How do you grip a surface built largely from polar side chains and exposed backbone? This site on an ArsR family transcriptional regulator from Lactobacillaceae has a short, serine-rich loop among helices, with positive and negative charges close together. A binder must make up for the hydrogen bonds to water that these groups lose on burial.

Target: MEKERTLAAFAAVMPAFAIFQDARRQQLMTELCCKEELTVNELTATTSLSRPAVSHHLKLMLDAGVIKVRQVGVERRYSPNLAPVIAQLKELTTALES

Starting antibody Fv: VH: EVQLQESGAELMKPGASVKISCKATGYTFDPNYAEWIKQRPGHSLEWIGEIDVTYGDTYYNEKVKGKVTFTADASSNTAYMQLSSLTSEDSAVYYCARGAGTHDYWGQGTTLTVSS VL: DIELTQSPATLSVTPGDSVSLSCRASQSSDTDAHWYQQKSHESPRLLIKYTSELASGIPSRFSGSGSGTDFTLSINSVETEDFGVYFCQQDSDTSITFGGGTKLDIK

Computed backbone of the complex, before any changes:
């Protein structure tokens, strides 16, 4: 196990761990993975969170790069952005096993 | 049975502070929000804000910035709202409610009267 | 902020009448409307959530509809226990807003 590679792998994935240690953000990501693309209104309706809380968590997830958004008229539609996170987890696993 | 029990009516002087409590029985606030709503006599309902009792996160109506502070004690299943620098405009009934986004259970209301 | 305008402010009816209460948002949004009933000296009670879904224990004579800026609460065959004030609600990213209310009075 190379120490520099392992530390770099931890650092790369740590933002995603920070996001997903919160059960509310896990729930939001799960809904997005099941439905591919959802608005704030649709996410609010499928969770026990208030709309202000949903919007706050989505902002954190967006800033961390684990979701993406596109604007359609007055609507903001969110979707997962997990390919980078999956690649980072695989790198961490490889570094730890070596 | 779910119940929200608020603290009793308050008569206060201008400039004072008051703390209103909301105790839940028949459930825990986790994972629910404690919601706070104001109603002046003959007026509509005005959302003050909410606290996530589990995580301590607070969300305030921008119009009450600096007036209101939410706290909670998860071990006693109680949410609190503190109002500061009271004026006659703060005289109202204050409700706590459960249900983030849709308020399915309401306290009985706490009447606050602010007079000289 | 979204403003909700309810009309009429007061509606006088006889038990057995069917009525519709209007809630209009100041701007179009992607959110639903929720409806509450408040009887004299009581806390509000949730009637309709997500524009058209009856809350638990609410009689089927209540119904909701609408979209965009226009939302309606309907009561089919008003009963004496239905008199009171009705409020609509919408959410935004930063706040929750209630309408001014419609008072349903006995004629």
């Amino acid at each position: 196990m190379e120490k520099e590679r392992t530390l770099a792998a931890f650092a790369a994935v740590m933002p995603a761990f920070a996001i997903f240690q919160d059960a509310r953000r896990q729930q939001l990501m799960t809904e997005l993975c099941c439905k591919e693309e959802l608005t704030v209104n649709e996410l609010t309706a499928t969770t026990s969170l208030s709309r202000p809380a949903v919007s706050h968590h989505l902002k954190l997830m967006l800033d961390a790069g684990v979701i993406k958004v596109r604007q359609v008229g007055v609507e903001r539609r969110y979707s997962p952005n997990l390919a980078p996170v999956i690649a980072q987890l695989k790198e961490l696993t490889t570094a730890l096993e070596s | 049975e779910v119940q929200l029990q608020e603290s009793g009516a308050e008569l206060m002087k201008p400039g004072a502070s008051v703390k209103i409590s909301c105790k839940a029985t028949g459930y825990t606030f986790d994972p629910n929000y404690a919601e706070w709503i104001k109603q002046r006599p003959g007026h509509s309902l005005e959302w003050i804000g909410e606290i996530d009792v589990t995580y301590g996160d607070t969300y305030y109506n921008e119009k009450v910035k600096g007036k209101v502070t939410f706290t909670a004690d998860a071990s006693s299943n109680t949410a609190y709202m503190q109002l500061s620098s009271l004026t006659s405009e703060d005289s109202a009934v204050y409700y706590c409610a459960r249900g983030a986004g849709t308020h399915d259970y309401w306290g009985q209301g706490t009447t606050l009267t602010v007079s000289s | 902020d979204i403003e909700l305008t309810q009309s009429p402010a007061t509606l006088s009816v006889t038990p057995g009448d069917s009525v519709s209460l209007s809630c209009r948002a100041s701007q179009s949004s992607d959110t639903d409307a929720h409806w509450y009933q408040q009887k004299s000296h009581e806390s509000p009670r949730l009637l309709i959530k997500y524009t058209s879904e009856l809350a638990s224990g609410i009689p089927s004579r209540f119904s909701g509809s609408g979209s965009g800026t226009d939302f309606t609460l309907s009561i089919n065959s008003v009963e004496t226990e239905d008199f009171g004030v009705y409020f609509c609600q919408q959410d935004s990213d930063t706040s929750i807003t209630f309408g001014g209310g419609t008072k349903l009075d006995i004629k």

Binder residues are labelled HC (heavy chain) or LC (light chain), and unlabelled residues belong to the target. Numbering is sequential along each chain. All structures and changes in binding here come from computation, not measurement.

At the start, HC Asp52 and HC Asp57 pair with Arg24, while LC Asp30 and LC Asp93 pair with Arg51. Each candidate is made from, and compared with, the best design so far: the template.

## Candidate 1: A proline in CDR-H1

HC Pro31→Asn gives a better predicted binder. The proline makes no lasting contact, whereas the asparagine rests against Ser48 in the target's loop. This new foothold plausibly outweighs the loss of packing between LC Asp30 and Asn41. The replacement is kept.

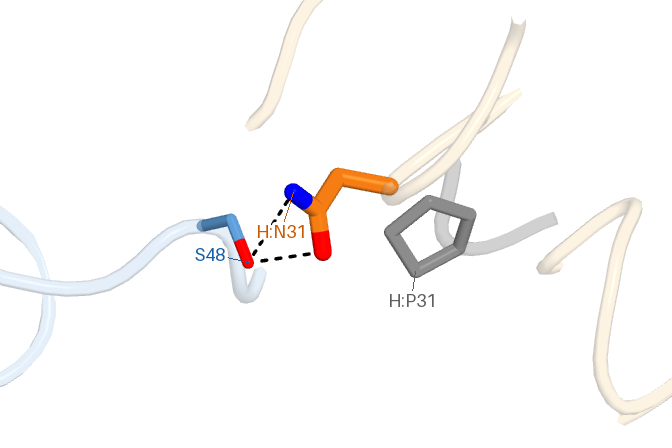
HC Pro31→Asn beside Ser48, with the old side chain gray, the new one orange and the target blue. Here and below, any dashes link polar atoms that lie close in one sampled model; only those that persist from model to model count as bonds in the text.

## Candidate 2: Three tyrosines and a glycine

HC Tyr33→Ala/HC Tyr55→Glu/HC Gly99→His/LC Tyr50→His is predicted to bind more tightly. The alanine gives up tyrosine's packing on Leu49, Ser50 and Ala53. However, HC His99 in CDR-H3 now lies along Ser48, Leu49 and Ser50 and hydrogen-bonds to the Ser48 backbone, where glycine offered no steady contact. HC Asn32 and HC Glu50 also gain hydrogen bonds to this loop.

HC Glu55 trades packing on Arg24 for Ala23 and sits near the like-charged Asp22. The LC replacement loses contact with Ala45, and HC Asp57 loses its salt bridge. Better loop recognition may cover these costs, though no single replacement can take the credit. All four carry forward.

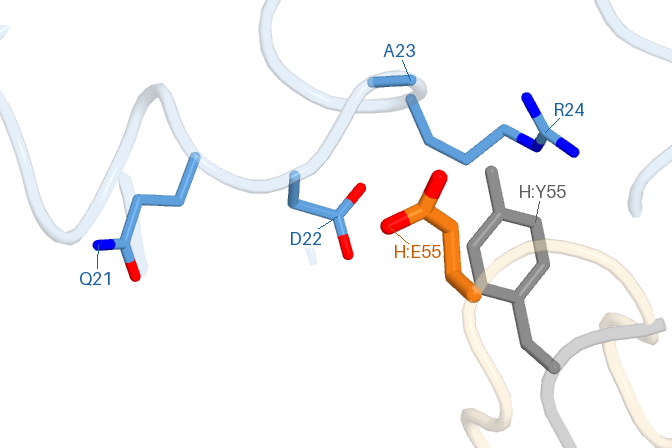
HC Tyr55→Glu near Asp22, Ala23 and Arg24.

## Candidate 3: Neighbors in CDR-L1

LC Thr31→Ser/LC Asp32→Tyr is computed to be favorable. The serine only brushes Arg51, which threonine packed against, but the tyrosine settles on Asn41, where the aspartate no longer held a steady contact. A broad ring may suit that flat amide. Both join the template.

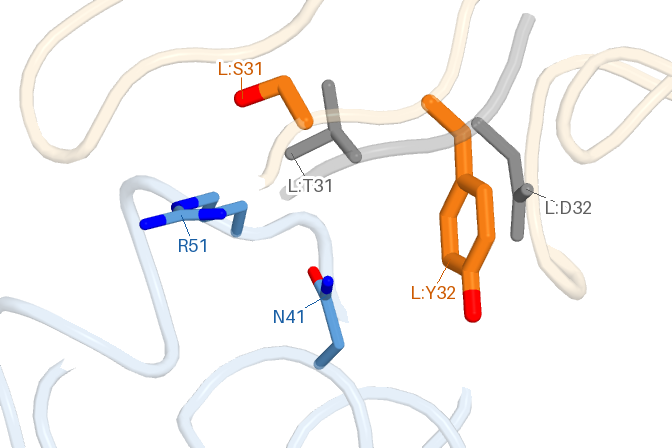
LC Thr31→Ser/LC Asp32→Tyr with Asn41 and Arg51.

## Candidate 4: Longer light-chain side chains

LC Asp30→Glu/LC Ile96→Tyr is a far poorer predicted binder. The glutamate keeps the Arg51 salt bridge and adds one to Arg76, while the tyrosine retains packing on Pro52 and bonds to the Arg51 backbone. Across the interface, though, HC Asn31 and HC Glu50 lose hydrogen bonds to the loop, and HC Asp52 leaves Leu49. The extra bulk may nudge the heavy chain out of register. The template stands.

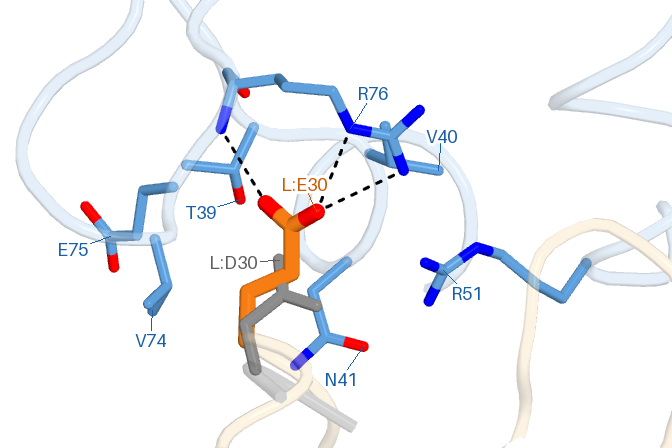
LC Asp30→Glu among Asn41, Arg51, Glu75 and Arg76.

## Candidate 5: Trimming around the arginines

HC Asp30→Thr/LC Ser31→Gly/LC Ser92→Ala/LC Asp93→Gly is more likely to bind, by the model. The new residues only graze Arg24, Arg51 or Pro52, and removing LC Asp93 from CDR-L3 sacrifices salt bridges to Arg51 and Arg76 and a hydrogen bond to Ser55. The contacts do not explain the gain. This becomes the template.

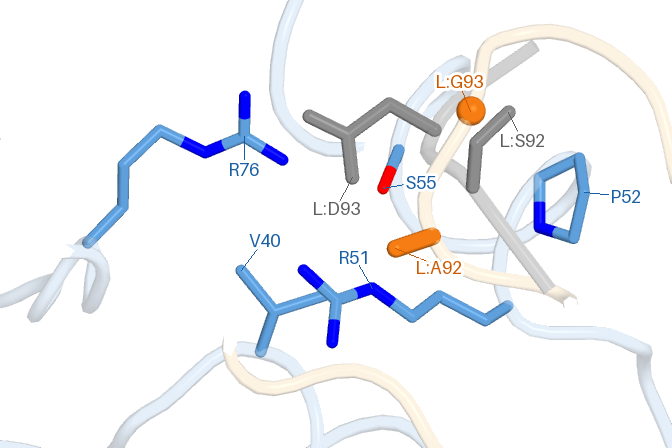
LC Asp93→Gly/LC Ser92→Ala near Arg51, Pro52, Ser55 and Arg76.

## Candidate 6: A shorter acid and a ring

HC Glu50→Asp/LC Asp91→Tyr is much less likely to bind, by the model, and is dropped. No reliable bound arrangement emerges. In the template, HC Glu50 hydrogen-bonds to both the side chain and backbone of Ser50, and LC Asp91 lies against Arg51. The shorter acid may fall short, or the ring may crowd the arginine.

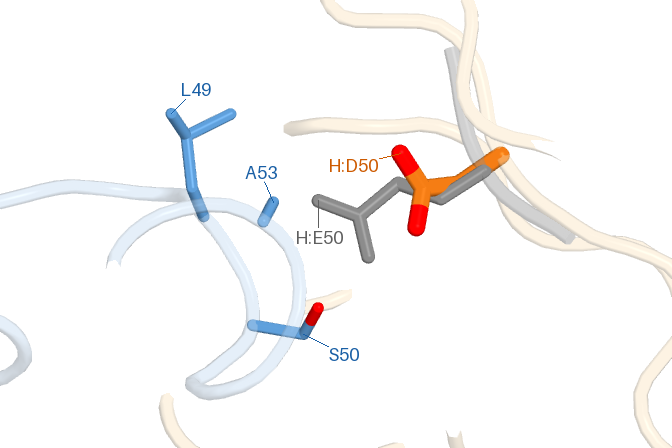
HC Glu50→Asp laid onto the template's pose, beside Leu49, Ser50 and Ala53.

## Candidate 7: Rearranging CDR-H3

HC His99→Gly/HC Gly101→Asp/LC Gly31→Asp/LC Thr94→Ser is predicted to bind more weakly. HC Asp101 gains a hydrogen bond to the Arg51 backbone and LC Asp31 a salt bridge to its side chain, while LC position 94 still skims Pro52. But the histidine's hold on Leu49 and Ser50 disappears, as does the backbone pairing of HC Ala33 with Ser48. The loop contacts seem the more valuable, and the template stays.

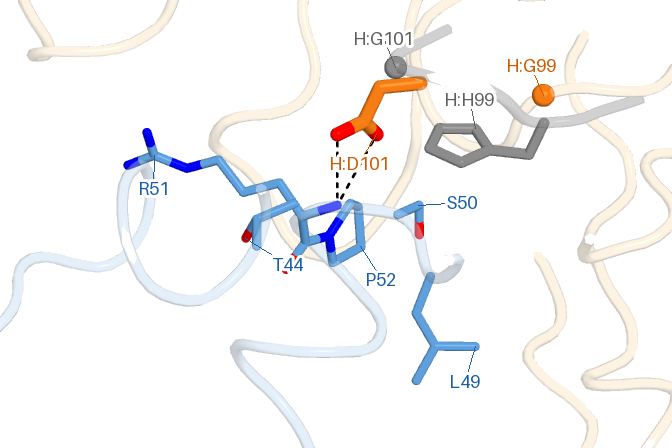
HC Gly101→Asp/HC His99→Gly near Leu49, Ser50 and Arg51, with the old binder laid onto the new pose.

## Candidate 8: One methylene in CDR-H2

HC Asp52→Glu is computed to be strongly unfavorable and is discarded. The aspartate forms a salt bridge with Arg24 while nestling against Leu49; with glutamate, the complex cannot be placed with confidence. Since the charge is unchanged, side-chain length and fit probably matter here.

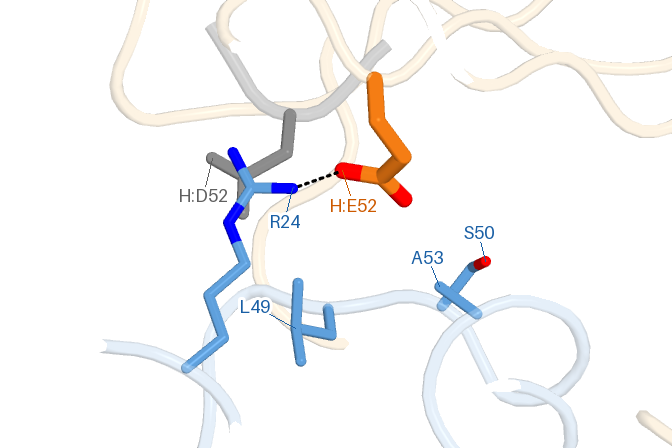
HC Asp52→Glu with Arg24, Leu49, Ser50 and Ala53.

## Candidate 9: CDR-H1 and the light chain

HC Asn31→Gln/HC Glu35→Tyr/LC Tyr32→Lys/LC Asp91→Asn makes a much poorer predicted binder, with no dependable structure to inspect. It alters the partners of Ser48, Asn41 and Arg51, although HC Glu35 has no steady target contact. Adding a lysine and removing an acid could make the light chain less welcoming to Arg51. None is kept.

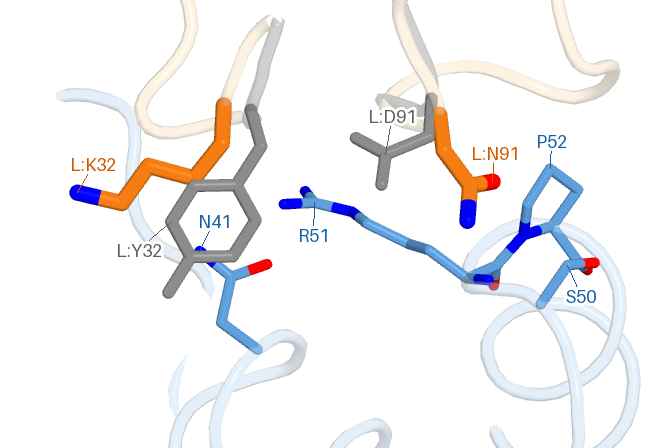
LC Asp91→Asn/LC Tyr32→Lys laid onto the template's pose, near Asn41 and Arg51.

## Candidate 10: Facing the histidines

HC Asn32→His/HC Asp57→Glu/HC Tyr59→Asn/LC Gly93→Leu is predicted to bind far more weakly and is set aside. Its docking is uncertain. The template's HC Tyr59 covers Ala53, His56 and His57 on a helix and hydrogen-bonds to His57, a span asparagine is unlikely to match. The other three replacements add bulk near Ser48, Asp22 and Pro52 and may contribute.

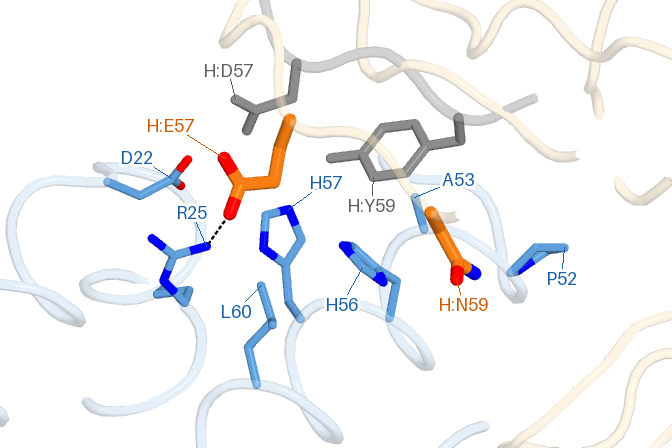
HC Asp57→Glu/HC Tyr59→Asn near Asp22, Ala53, His56 and His57.

## Candidate 11: Charges and a hydroxyl

By the model, HC Asn31→Asp/HC Tyr59→Phe/LC Asp91→Asn/LC Gly93→Arg is far less likely to bind. Phenylalanine lacks the hydroxyl for bonding to His57, and CDR-L3 becomes more positive beside Arg51. Either could hurt, but without a trustworthy complex the cause remains open. The template is retained.

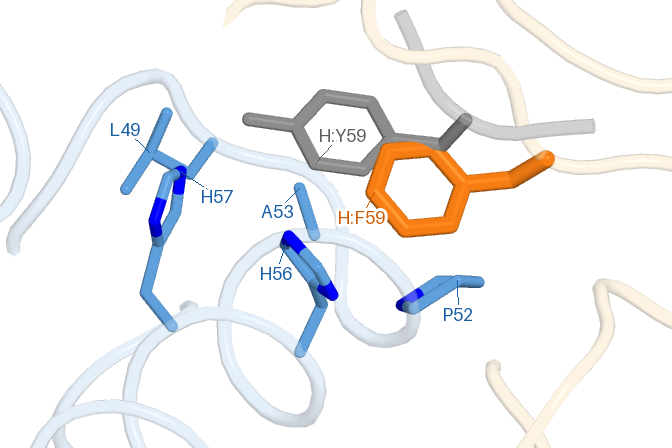
HC Tyr59→Phe beside Ala53, His56 and His57.

## Candidate 12: Bulk and a charge reversal

HC Ala33→Leu/HC Glu35→Tyr/HC Asp52→Arg/LC Gly31→Ile is computed to be highly unfavorable and goes no further. Its binding mode is unresolved. The acid paired with Arg24 becomes a positive charge, which probably repels it, while larger residues may crowd Ser48 and Arg51.

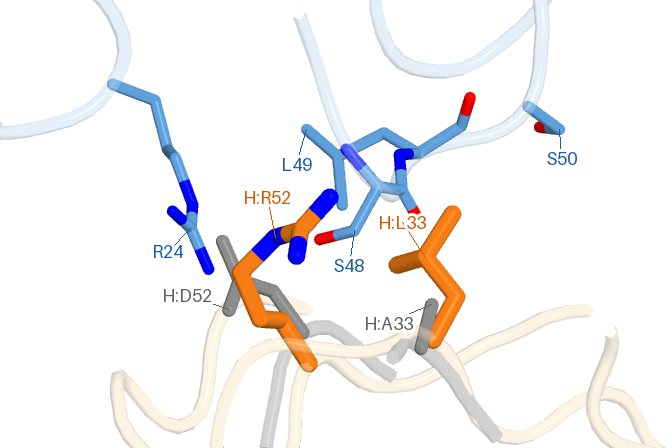
HC Asp52→Arg/HC Ala33→Leu laid onto the template's pose, near Arg24, Ser48 and Leu49.

## Candidate 13: An amide, a serine and two rings

HC Asp52→Gln/HC Thr54→Tyr/HC His99→Ser/LC Ser29→Trp is a far poorer predicted binder, and no convincing complex forms. Glutamine cannot keep the Arg24 salt bridge, and serine is unlikely to cover the loop as histidine does. Large rings also replace small residues at the fringes of Arg24 and Val74. These effects cannot be separated, and the template holds.

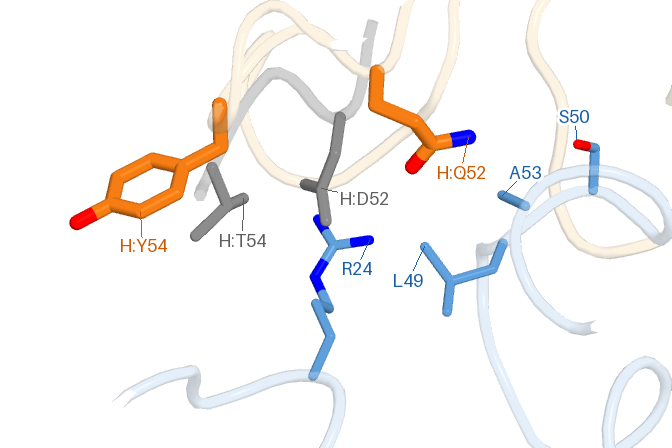
HC Asp52→Gln/HC Thr54→Tyr near Arg24 and Leu49.

## Candidate 14: The edge of CDR-L1

With LC Ser29→Val, the Fv is predicted to bind much more weakly. The serine's faint touch on Val74 seems little to lose, but neighboring LC Asp30 also lets go of Asn41, Arg51 and Glu75. The branched valine may reshape CDR-L1, so the effect looks indirect. Serine stays.

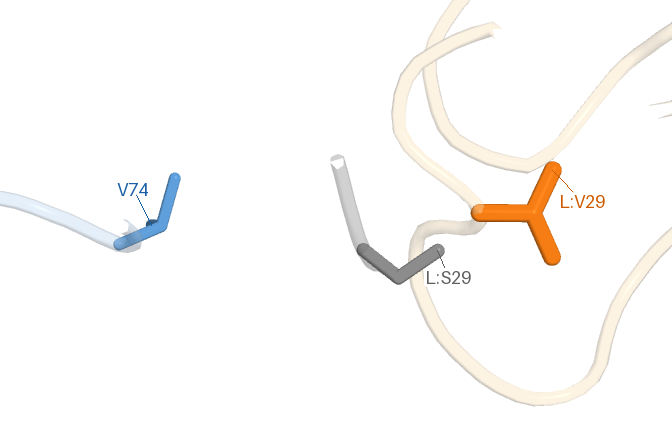
LC Ser29→Val beside Val74.

## Candidate 15: Charges across the light chain

LC Gly31→Glu/LC Ala92→Lys/LC Gly93→Ser/LC Thr94→Glu is much less likely to bind, by the model. Where the old residues only skimmed the target, the lysine's backbone bonds to Arg51 and LC Glu94 bonds to Ser55. Yet LC Glu31 finds no partner, LC Asp30 loses packing on Glu75, and LC Asp91 comes off Arg51. The additions may disturb the existing fit, and none is adopted.

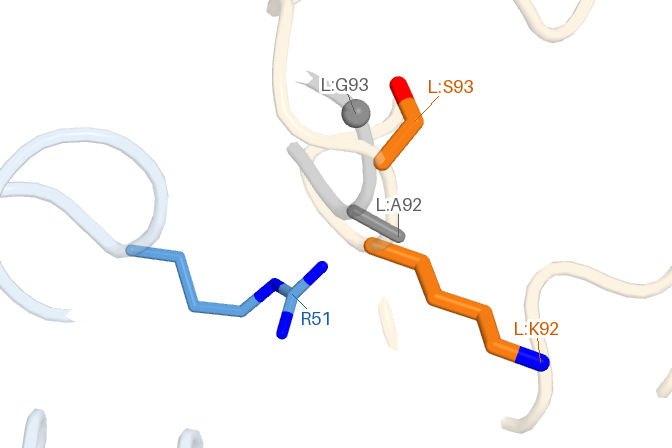
LC Gly93→Ser/LC Ala92→Lys beside Arg51.

## Candidate 16: One methylene in CDR-L3

LC Asp91→Glu is computed to be unfavorable. Packing against Arg51 gives way to a hydrogen bond with its backbone, and HC Ala33 gains contact with Leu49. The shorter acid apparently fits the arginine better, and it remains.

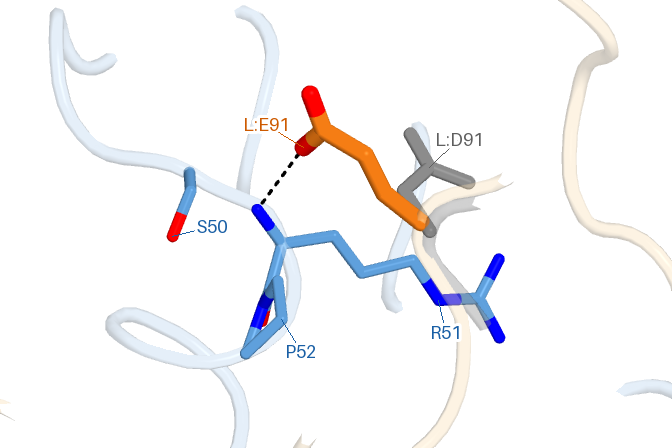
LC Asp91→Glu with Ser50, Arg51 and Pro52.

## Candidate 17: Neutralizing two acids

HC Glu55→Ala/LC Asp30→Gln yields a poorer predicted binder. It removes like-charge encounters with Asp22 and Glu75, and glutamine keeps the contacts with Asn41, Val74 and Glu75. However, the Arg51 salt bridge goes, along with the glutamate's packing on Ala23 and Arg24. Together these losses seem to exceed the relief, leaving the template unchanged.

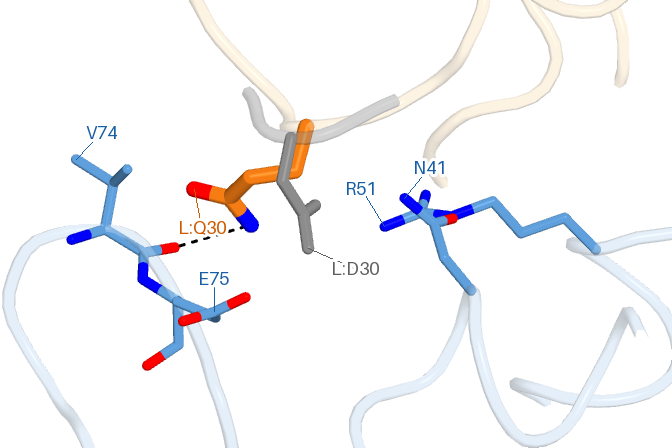
LC Asp30→Gln among Asn41, Arg51, Val74 and Glu75.

## The design and its site

Candidate 5 is the best overall, incorporating the replacements from candidates 1, 2 and 3. It is a far better predicted binder than the start, with a confidently modelled interface.

Final sequence: VH: EVQLQESGAELMKPGASVKISCKATGYTFTNNAAEWIKQRPGHSLEWIGEIDVTEGDTYYNEKVKGKVTFTADASSNTAYMQLSSLTSEDSAVYYCARHAGTHDYWGQGTTLTVSS VL: DIELTQSPATLSVTPGDSVSLSCRASQSSDGYAHWYQQKSHESPRLLIKHTSELASGIPSRFSGSGSGTDFTLSINSVETEDFGVYFCQQDAGTSITFGGGTKLDIK

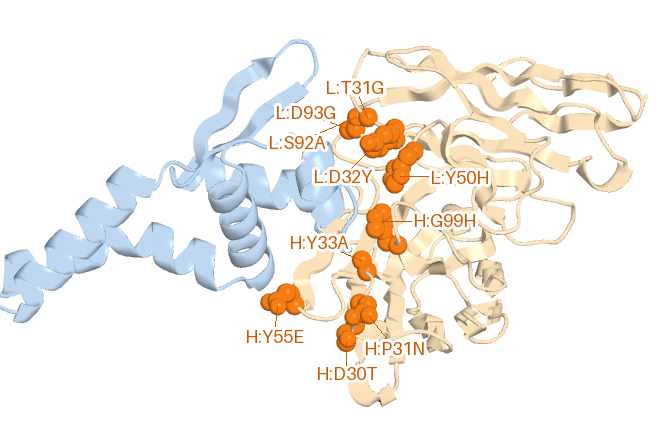
The final complex, with the target pale blue, the binder pale orange and side chains that differ from the start as orange spheres.

The predictions favor a close, hydrogen-bonded hold on the loop from Ser48 to Ser50. HC Asn31 and a small HC Ala33 engage Ser48 through their backbones, HC His99 covers the loop and bonds to its backbone, and the long acid HC Glu50 reaches Ser50.

At the arginines, they favor short acids: HC Asp52 for Arg24, and LC Asp30 and LC Asp91 for Arg51. Single replacements support this at HC 52 and LC 91, while the other assignments rest on grouped changes. Aromatic or aliphatic packing completes the interface, with HC Tyr59 on the histidine-bearing helix, LC Tyr32 on Asn41 and LC Ile96 on Pro52.

The predictions argue against lengthening those aspartates, putting valine at LC 29, or loading the small residues at LC 31, 92 and 93 with bulk and charge. On this surface, an added salt bridge or hydrogen bond is not expected to pay if it disturbs the hold on the loop.